# Design review: a minibinder for an Oscillospiraceae pentapeptide repeat protein

The target is a pentapeptide repeat-containing protein from Oscillospiraceae.

Target sequence: MRAAREQRPPALPAEPKLERELSEGLLEEEPGRYALGEADAVSGLLFRGVFPGLDFEEASFEGCVFEGMRLTGADLSKTGLTDLVFRRCDLSNASFSKAALTRVRFDDCKLVGADFSEGVLRDVRFSRCSLRYAQFFQAGLRAVRFEGCDLSGAAMQELKLRDLTLSECKLAGAELFHTKLAGVDFTTCETDGLVVAAEDLRGGVFTAAQAVGLARLLGIIIK

Starting binder: SREEDERIHRELQVAAGEASARFQEVYDSRSPAVQEAMKDEPDVFANLEKTFQKLADEKNVRYMGAVFSAMRTVVRAMEAQR

Structure prediction before any mutation:
């Protein structure tokens, strides 16, 4: 009889597929709409500039790079986002609710309070991002990685997870009620004040010190 | 049921109003130095209030509950900063 098979490592996100050279995109300053022509989809563009509060609801972007953009409060809900890089962008309080993200990278972005609720994220990487208070309520995450991110106070209830990886993240006070944590490795993360239900912890990977903290949160007295 | 949802809808609106009052109370009770350290929380909370109201108008009770929980999380984070 062979011993139980070892768990396979989570699949890491595939990288965005980008053309070698991108044309510079133009955004008009008109409130509430972008002026990207008549196409339902935007592809192959590099965007720079400050355009807070732009409304991109239900738009599609493919093969684009957003660099140094100020997109605070932008409405990207219900968008199709494929093969994108956001680099050094301010997306604080932006809405990606019900958006579909495929092969998207966020590098060095501010995503404080950003809303990914009910979104579908596949092959998405967040590197060195501030995601404090970000919302992921009922999001589906497959092959998603957070590395060097601050997820303190993030709303991560009712996630559907496959191949979630975390490396050197802050999760202080993150809310994970009704999210099954099997296979998720928290050992490199700060987990003080993590809000979890006991039944969801099955199969989650923690250090001994982290487990002590979880026991106290669940009402166990430790002497 | 529609009656259960209407009850929860009203209760969440009361609770969100209480969270907004508590947010303001905590914020006003802090020194200017601590207020400066909270540079993100006021904008996040204001956005959560907007989202909550939009969902209340749409009668999306489950999502309202999640946003209320997020509002409480911001307030708790502020209470911990002194």
């Amino acid at each position: 009889m062979r011993a139980a098979r070892e768990q396979r490592p989570p699949a890491l996100p595939a990288e965005p597929k980008l053309e070698r050279e991108l044309s510079e995109g133009l955004l008009e300053e008109e409130p509430g709409r972008y002026a990207l022509g008549e196409a339902d989809a935007v592809s192959g563009l590099l965007f720079r500039g400050v355009f807070p509060g732009l409304d991109f609801e239900e738009a599609s972007f493919e093969g684009c790079v957003f660099e140094g953009m100020r997109l605070t409060g932008a409405d990207l809900s219900k968008t199709g986002l494929t093969d994108l890089v956001f680099r050094r962008c301010d997306l604080s309080n932006a809405s990606f609710s019900k958006a579909a993200l495929t092969r998207v990278r966020f590098d060095d972005c501010k995503l404080v309070g950003a809303d990914f609720s009910e979104g579908v994220l596949r092959d998405v990487r967040f590197s060195r991002c501030s995601l404090r208070y970000a919302q992921f309520f009922q999001a589906g995450l497959r092959a998603v990685r957070f590395e060097g991110c601050d997820l303190s106070g993030a709303a991560m209830q009712e996630l559907k997870l496959r191949d979630l990886t975390l490396s050197e993240c802050k999760l202080a006070g993150a809310e994970l009620f009704h999210t099954k944590l099997a296979g998720v490795d928290f050992t490199t993360c700060e987990t003080d004040g993590l809000v979890v239900a006991a039944e969801d912890l099955r199969g989650g990977v923690f250090t001994a010190a982290q487990a002590v903290g979880l026991a106290r949160l669940l009402g166990i007295i430790i002497k | 049921s529609r009656e259960e949802d209407e009850r929860i809808h009203r209760e969440l609106q009361v609770a969100a109003g209480e969270a907004s009052a508590r947010f303001q109370e905590v914020y006003d009770s802090r020194s200017p130095a601590v207020q400066e350290a909270m540079k993100d929380e006021p904008d996040v909370f204001a956005n959560l209030e907007k989202t909550f109201q939009k969902l209340a108008d749409e009668k999306n009770v489950r999502y309202m509950g999640a946003v209320f929980s997020a509002m409480r999380t911001v307030v708790r984070a502020m209470e911990a900063q002194r």

The structures and binding effects described here, however plausible, are computed rather than measured.

## 1. Asp40Glu/Asp43Gln/Arg62His

My guess from the prediction is that Asp40Glu/Asp43Gln/Arg62His greatly weakens binding. In the starting binder, Asp40 on helix 2 forms salt bridges with target Lys110 and Arg132, Asp43 grazes target Asn93, and Arg62 on helix 3 pairs with target Glu158. The mutant has no reliable placement, and no single swap can be blamed. The start remains the running best.

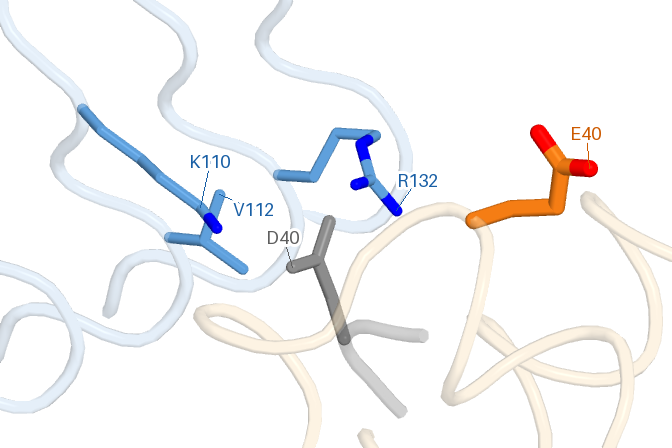
Asp40Glu overlaid on the earlier pose, with the old side chain gray, the new one orange, and target Lys110, Val112 and Arg132 blue. Each close-up shows one of several predicted models, with close polar atoms joined by dashes; the text follows the consensus of the predictions, so the two can differ.

## 2. Asn47Leu/Ser69Tyr/Ala77Tyr

It seems that Asn47Leu/Ser69Tyr/Ala77Tyr, placed in the running best, is highly unfavorable to predicted binding. Beforehand, binder Asn47 rests on target Asn93, Ser69 hydrogen-bonds to target Glu175, and Ala77 lies against target Tyr133. Two tyrosines may overcrowd helix 3, but the mutant docks too uncertainly to tell and is dropped.

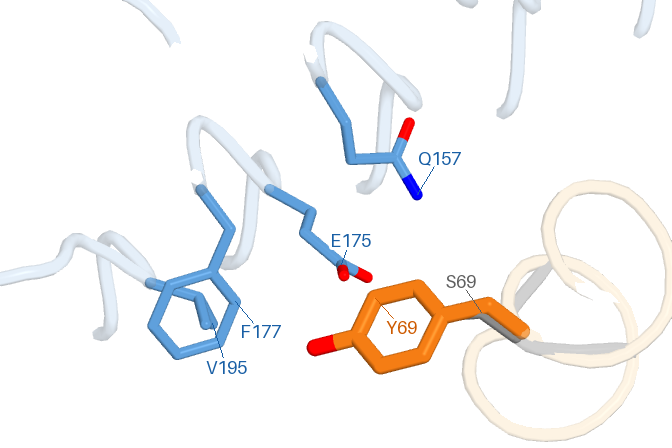
Ser69Tyr overlaid on the earlier pose, with target Gln157, Glu175, Phe177 and Val195.

## 3. Asp40Glu/Arg62Lys/Ala70Val

Asp40Glu/Arg62Lys/Ala70Val is strongly unfavorable for modelled binding. The binder's Glu40 and Lys62 preserve the salt bridges, although position 40 leaves target Val112. Val70 meets target Ala155, whereas alanine brushed target Gln135. The binder shifts, costing Glu41 its packing against target Tyr133 and Val44 its contact with target Gly113. Keeping the charge pairs is apparently not enough, and the swaps are discarded.

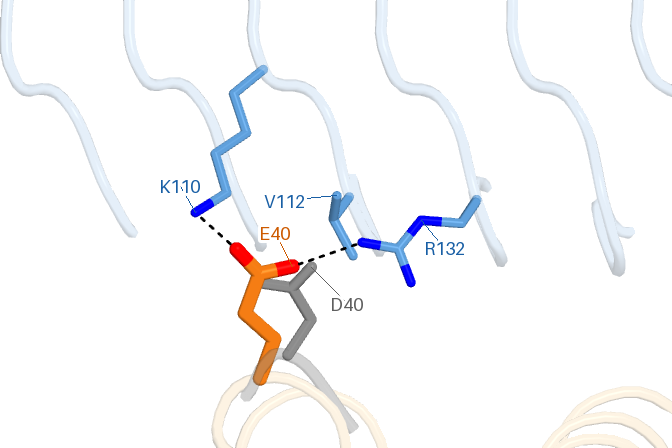
Asp40Glu with target Lys110, Val112 and Arg132.

## 4. Asp40Glu

As computed, Asp40Glu alone appears to compromise binding severely. The binder's aspartate bridges target Lys110 and Arg132 while sitting against Val112; with glutamate, no dependable pose emerges. The charge is unchanged, so the extra methylene probably spoils the fit. This swap could also account for mutants 1 and 3, and Asp40 stays.

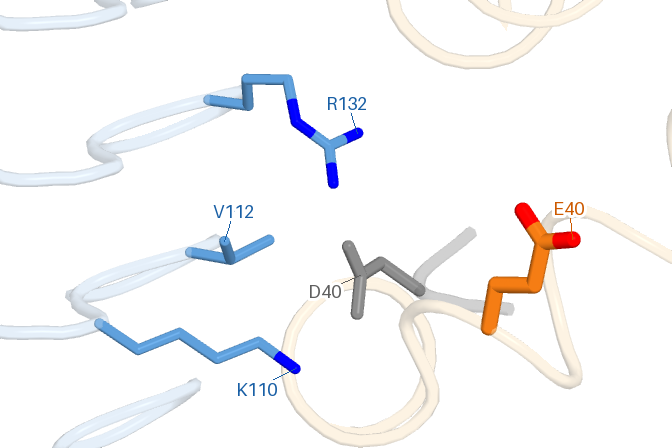
Asp40Glu overlaid on the earlier pose, beside target Lys110, Val112 and Arg132.

## 5. Leu48His/Arg62Tyr/Ala66His

My guess is that Leu48His/Arg62Tyr/Ala66His sharply weakens binding, as predicted. Binder Leu48 originally skims target Gln135, Arg62 pairs with target Glu158, and Ala66 touches target Phe137. The mutant cannot be placed with confidence and is set aside. Polar rings at two nonpolar positions may be the cause, though the swaps are not separated here.

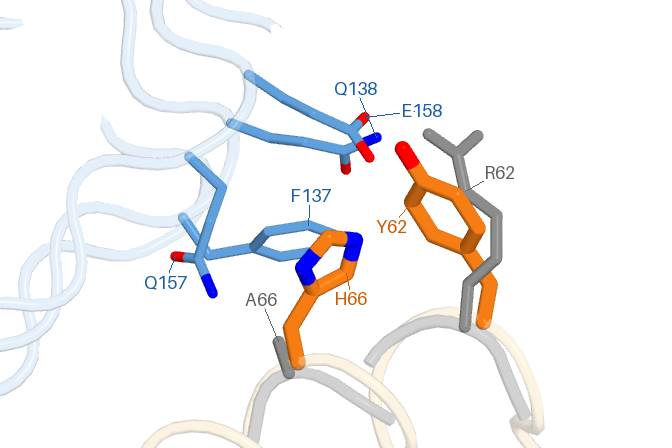
Ala66His and Arg62Tyr overlaid on the earlier pose, with target Phe137, Gln138, Gln157 and Glu158.

## 6. Asp43Leu/Asn47Gln/Thr73Leu

It seems that Asp43Leu/Asn47Gln/Thr73Leu is unfavorable to computed binding in the running best. Binder Leu43 gains a backbone hydrogen bond to target Asn93, which Gln47 touches as asparagine did. Leu73, like threonine, lies against target Tyr133 and Gly153. These contacts do not explain the decline, and none of the swaps is kept.

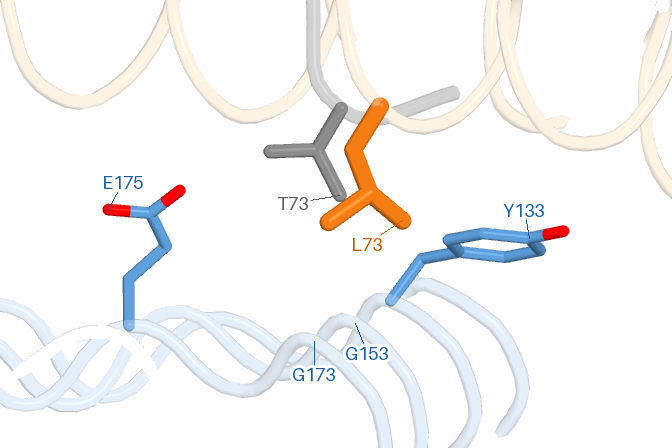
Thr73Leu with target Tyr133, Gly153, Gly173 and Glu175.

## 7. Val44Ile

Val44Ile is very unfavorable for predicted binding. On binder helix 2, valine nestles against target Val112, Gly113 and Tyr133. Isoleucine loses the Gly113 contact, while binder Asp43 gains a backbone hydrogen bond to target Asn93. The site seems too snug for one more carbon, so Val44 remains.

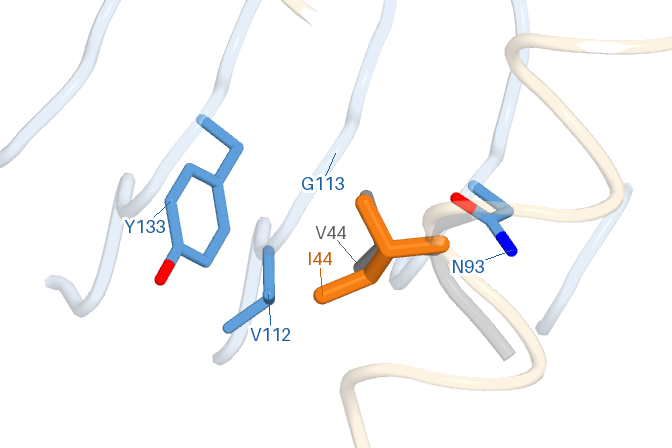
Val44Ile with target Asn93, Val112, Gly113 and Tyr133.

## 8. Arg62Phe

In the modelling, Arg62Phe appears to be about neutral for binding. The binder gives up its salt bridge to target Glu158 and instead lays a ring against that residue and target Phe137. The packing plausibly offsets the lost charge pair, but with no clear gain the running best keeps Arg62.

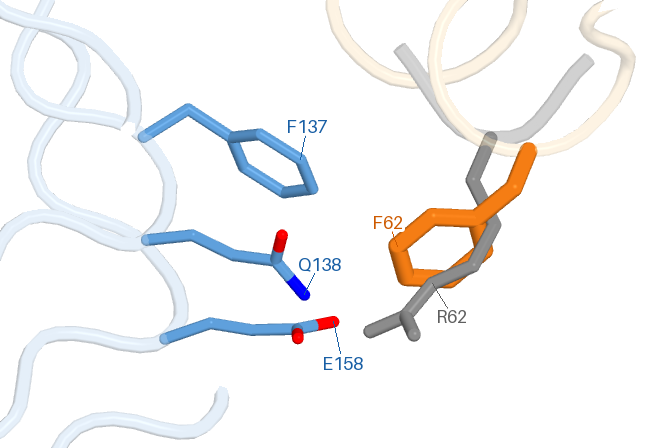
Arg62Phe with target Phe137, Gln138 and Glu158.

## 9. Ala66Phe

My reading of the prediction is that Ala66Phe strengthens binding. From binder helix 3, alanine reaches only target Phe137, whereas phenylalanine also covers target Gln157 and Glu158. The large nonpolar ring probably fills spare room beside the target's aromatic side chain. This mutant becomes the running best.

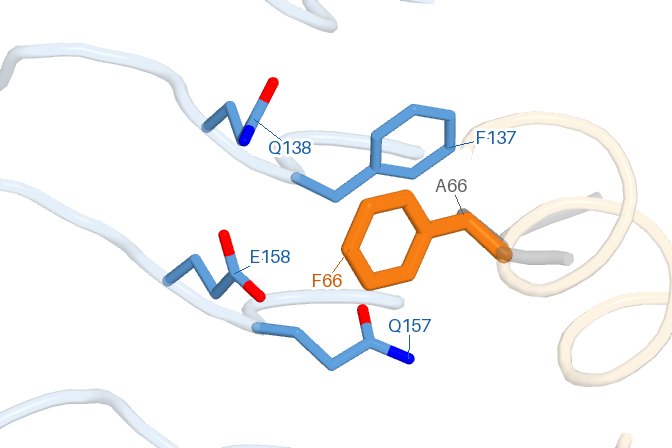
Ala66Phe with target Phe137, Gln138, Gln157 and Glu158.

## 10. Val44Arg/Asn47Ser/Phe66Leu

It seems that Val44Arg/Asn47Ser/Phe66Leu, placed in the new running best, is deeply unfavorable to modelled binding. No trustworthy pose results, and the mutant is dropped. Arginine may not fit the binder's tight Val44 site, serine may fall short of target Asn93, and leucine offers target Phe137 no ring. Any of these could contribute.

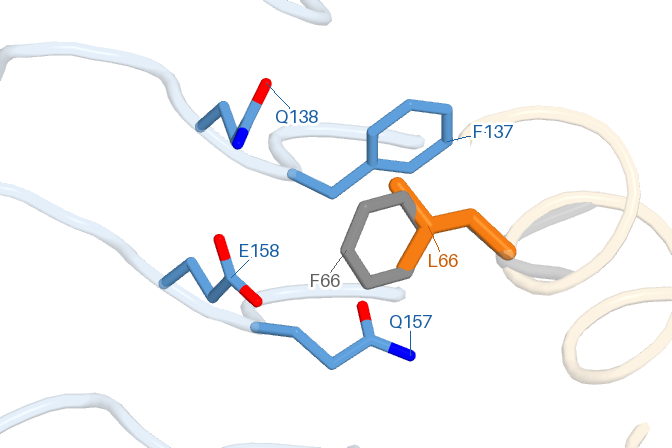
Phe66Leu overlaid on the earlier pose, with target Phe137, Gln138, Gln157 and Glu158.

## 11. Val74Gln

Val74Gln is highly unfavorable for expected binding. Valine on binder helix 3 leans on target Tyr133, and the glutamine mutant finds no convincing position. A longer, polar side chain probably suits this ring less well than a compact nonpolar one. Val74 is retained.

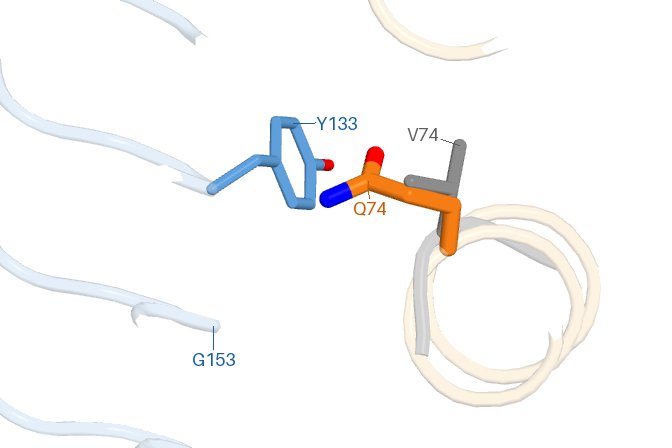
Val74Gln overlaid on the earlier pose, with target Tyr133 and Gly153.

## 12. Leu48Asn

By the prediction, Leu48Asn appears to compromise binding badly. Binder Leu48 only grazes target Gln135, which hardly explains why the mutant lacks a reliable pose. Leucine may instead support helix 2 or its packing within the binder, roles that asparagine generally fills poorly. Leu48 stays.

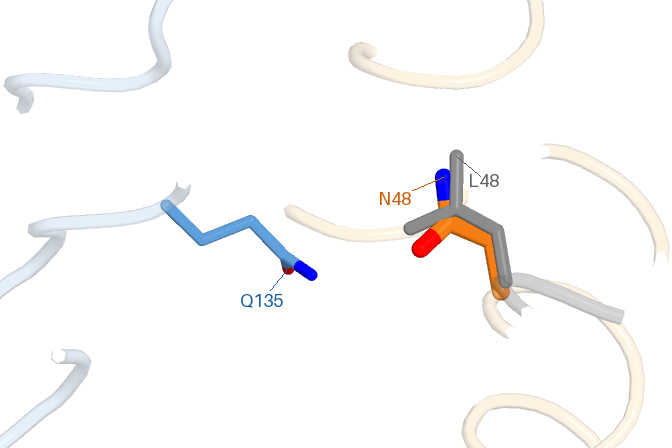
Leu48Asn overlaid on the earlier pose, with target Gln135.

## 13. Val44Ile/Leu48Ala/Phe66Ile

My guess, following the model, is that Val44Ile/Leu48Ala/Phe66Ile greatly weakens binding. Binder Ile44 again misses target Gly113, Ala48 makes no lasting target contact, and Ile66 keeps target Phe137 but loses Gln157 and Glu158. Val44Ile was already costly alone, so the share of the other two is unclear. The running best is unchanged.

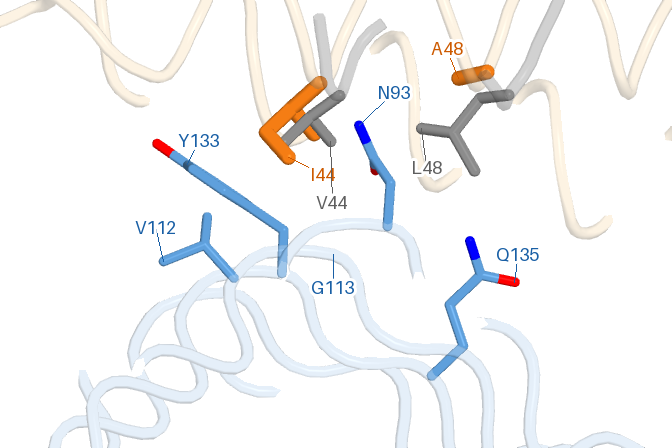
Val44Ile and Leu48Ala with target Asn93, Val112, Gly113, Tyr133 and Gln135.

## 14. Glu41Asn/Asp43Glu/Arg62Tyr

It seems that adding Glu41Asn/Asp43Glu/Arg62Tyr to the running best is very unfavorable to predicted binding. Binder Glu41 ordinarily pairs with target Arg132 and both hydrogen-bonds to and rests on target Tyr133. Short, neutral asparagine is a reasonable suspect, since binder Asp43 makes little contact and position 62 tolerated phenylalanine. Still, the swap is not isolated, and the mutant, whose pose is uncertain, is dropped.

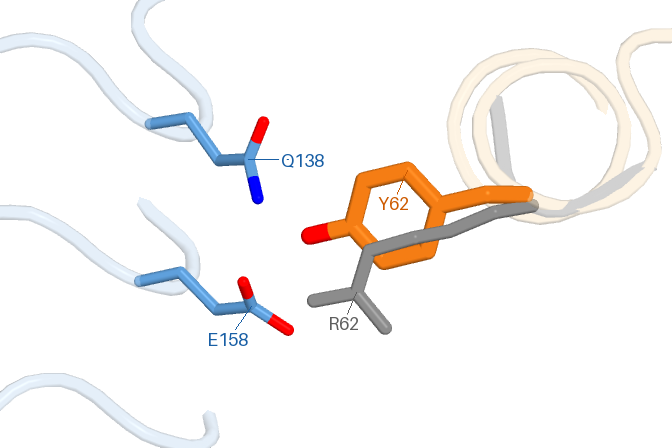
Arg62Tyr overlaid on the earlier pose, with target Gln138 and Glu158.

## 15. Pro42Val/Tyr63Arg/Arg82Pro

As computed, Pro42Val/Tyr63Arg/Arg82Pro appears to boost binding. In the running best, Tyr63 on helix 3 touches and hydrogen-bonds to target Glu118 and Gln138. Arg63 instead forms a salt bridge with target Glu118 and a hydrogen bond with Ser117, which may outweigh the like charge of target Lys98 nearby. Binder Asp40 also gains packing against target Arg132.

Binder positions 42, in helix 2, and 82, at the chain's end, make no consistent target contact before or after, though removing a proline could steady the helix. Credit belongs to the three swaps together, and all are carried forward.

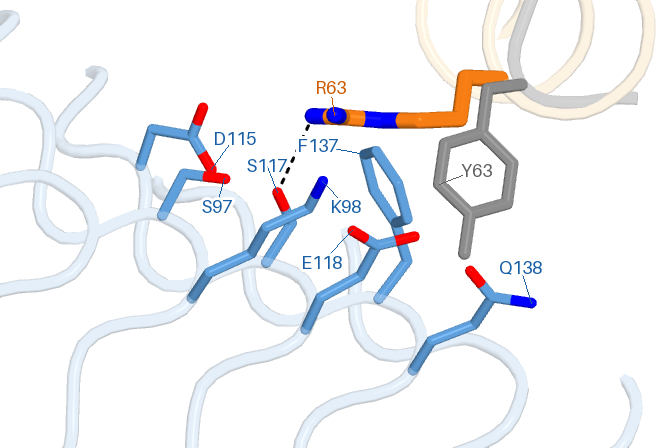
Tyr63Arg with target residues including Lys98, Ser117, Glu118 and Gln138.

## The overall best design

The best design is the start plus Pro42Val/Tyr63Arg/Ala66Phe/Arg82Pro. It is predicted to bind far better than the start, with a confidently modelled interface.

Final sequence: SREEDERIHRELQVAAGEASARFQEVYDSRSPAVQEAMKDEVDVFANLEKTFQKLADEKNVRRMGFVFSAMRTVVRAMEAQP

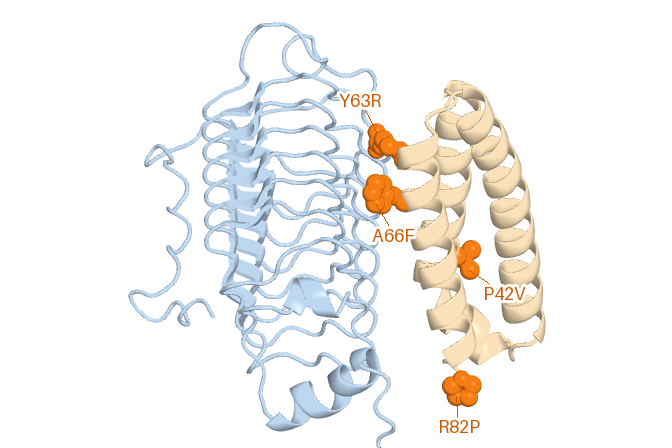
The final complex, with the target pale blue, the binder pale orange, and side chains that differ from the start as orange spheres.

## What this target wants

On binder helix 2, the predictions favor acids facing the target's basic loop residues: a short Asp40 for Lys110 and Arg132, and Glu41 for Arg132. Target Tyr133 is met by Glu41 and the binder's small nonpolar Val44, Val74 and Ala77. Binder Asn47 and Thr73 add contacts with target Asn93 and Gly153, respectively.

On helix 3, they favor phenylalanine at 66, spanning target Phe137, Gln138, Gln157 and Glu158. Arginine at 63, facing target Glu118, is favored in company with Val42 and Pro82. Position 62 accepts arginine or phenylalanine, though the latter is tested only alongside Ala66.

The predictions argue against lengthening binder Asp40 or Val44, even by one carbon, and against polar amides in place of Val74 or Leu48, however little Leu48 touches the target.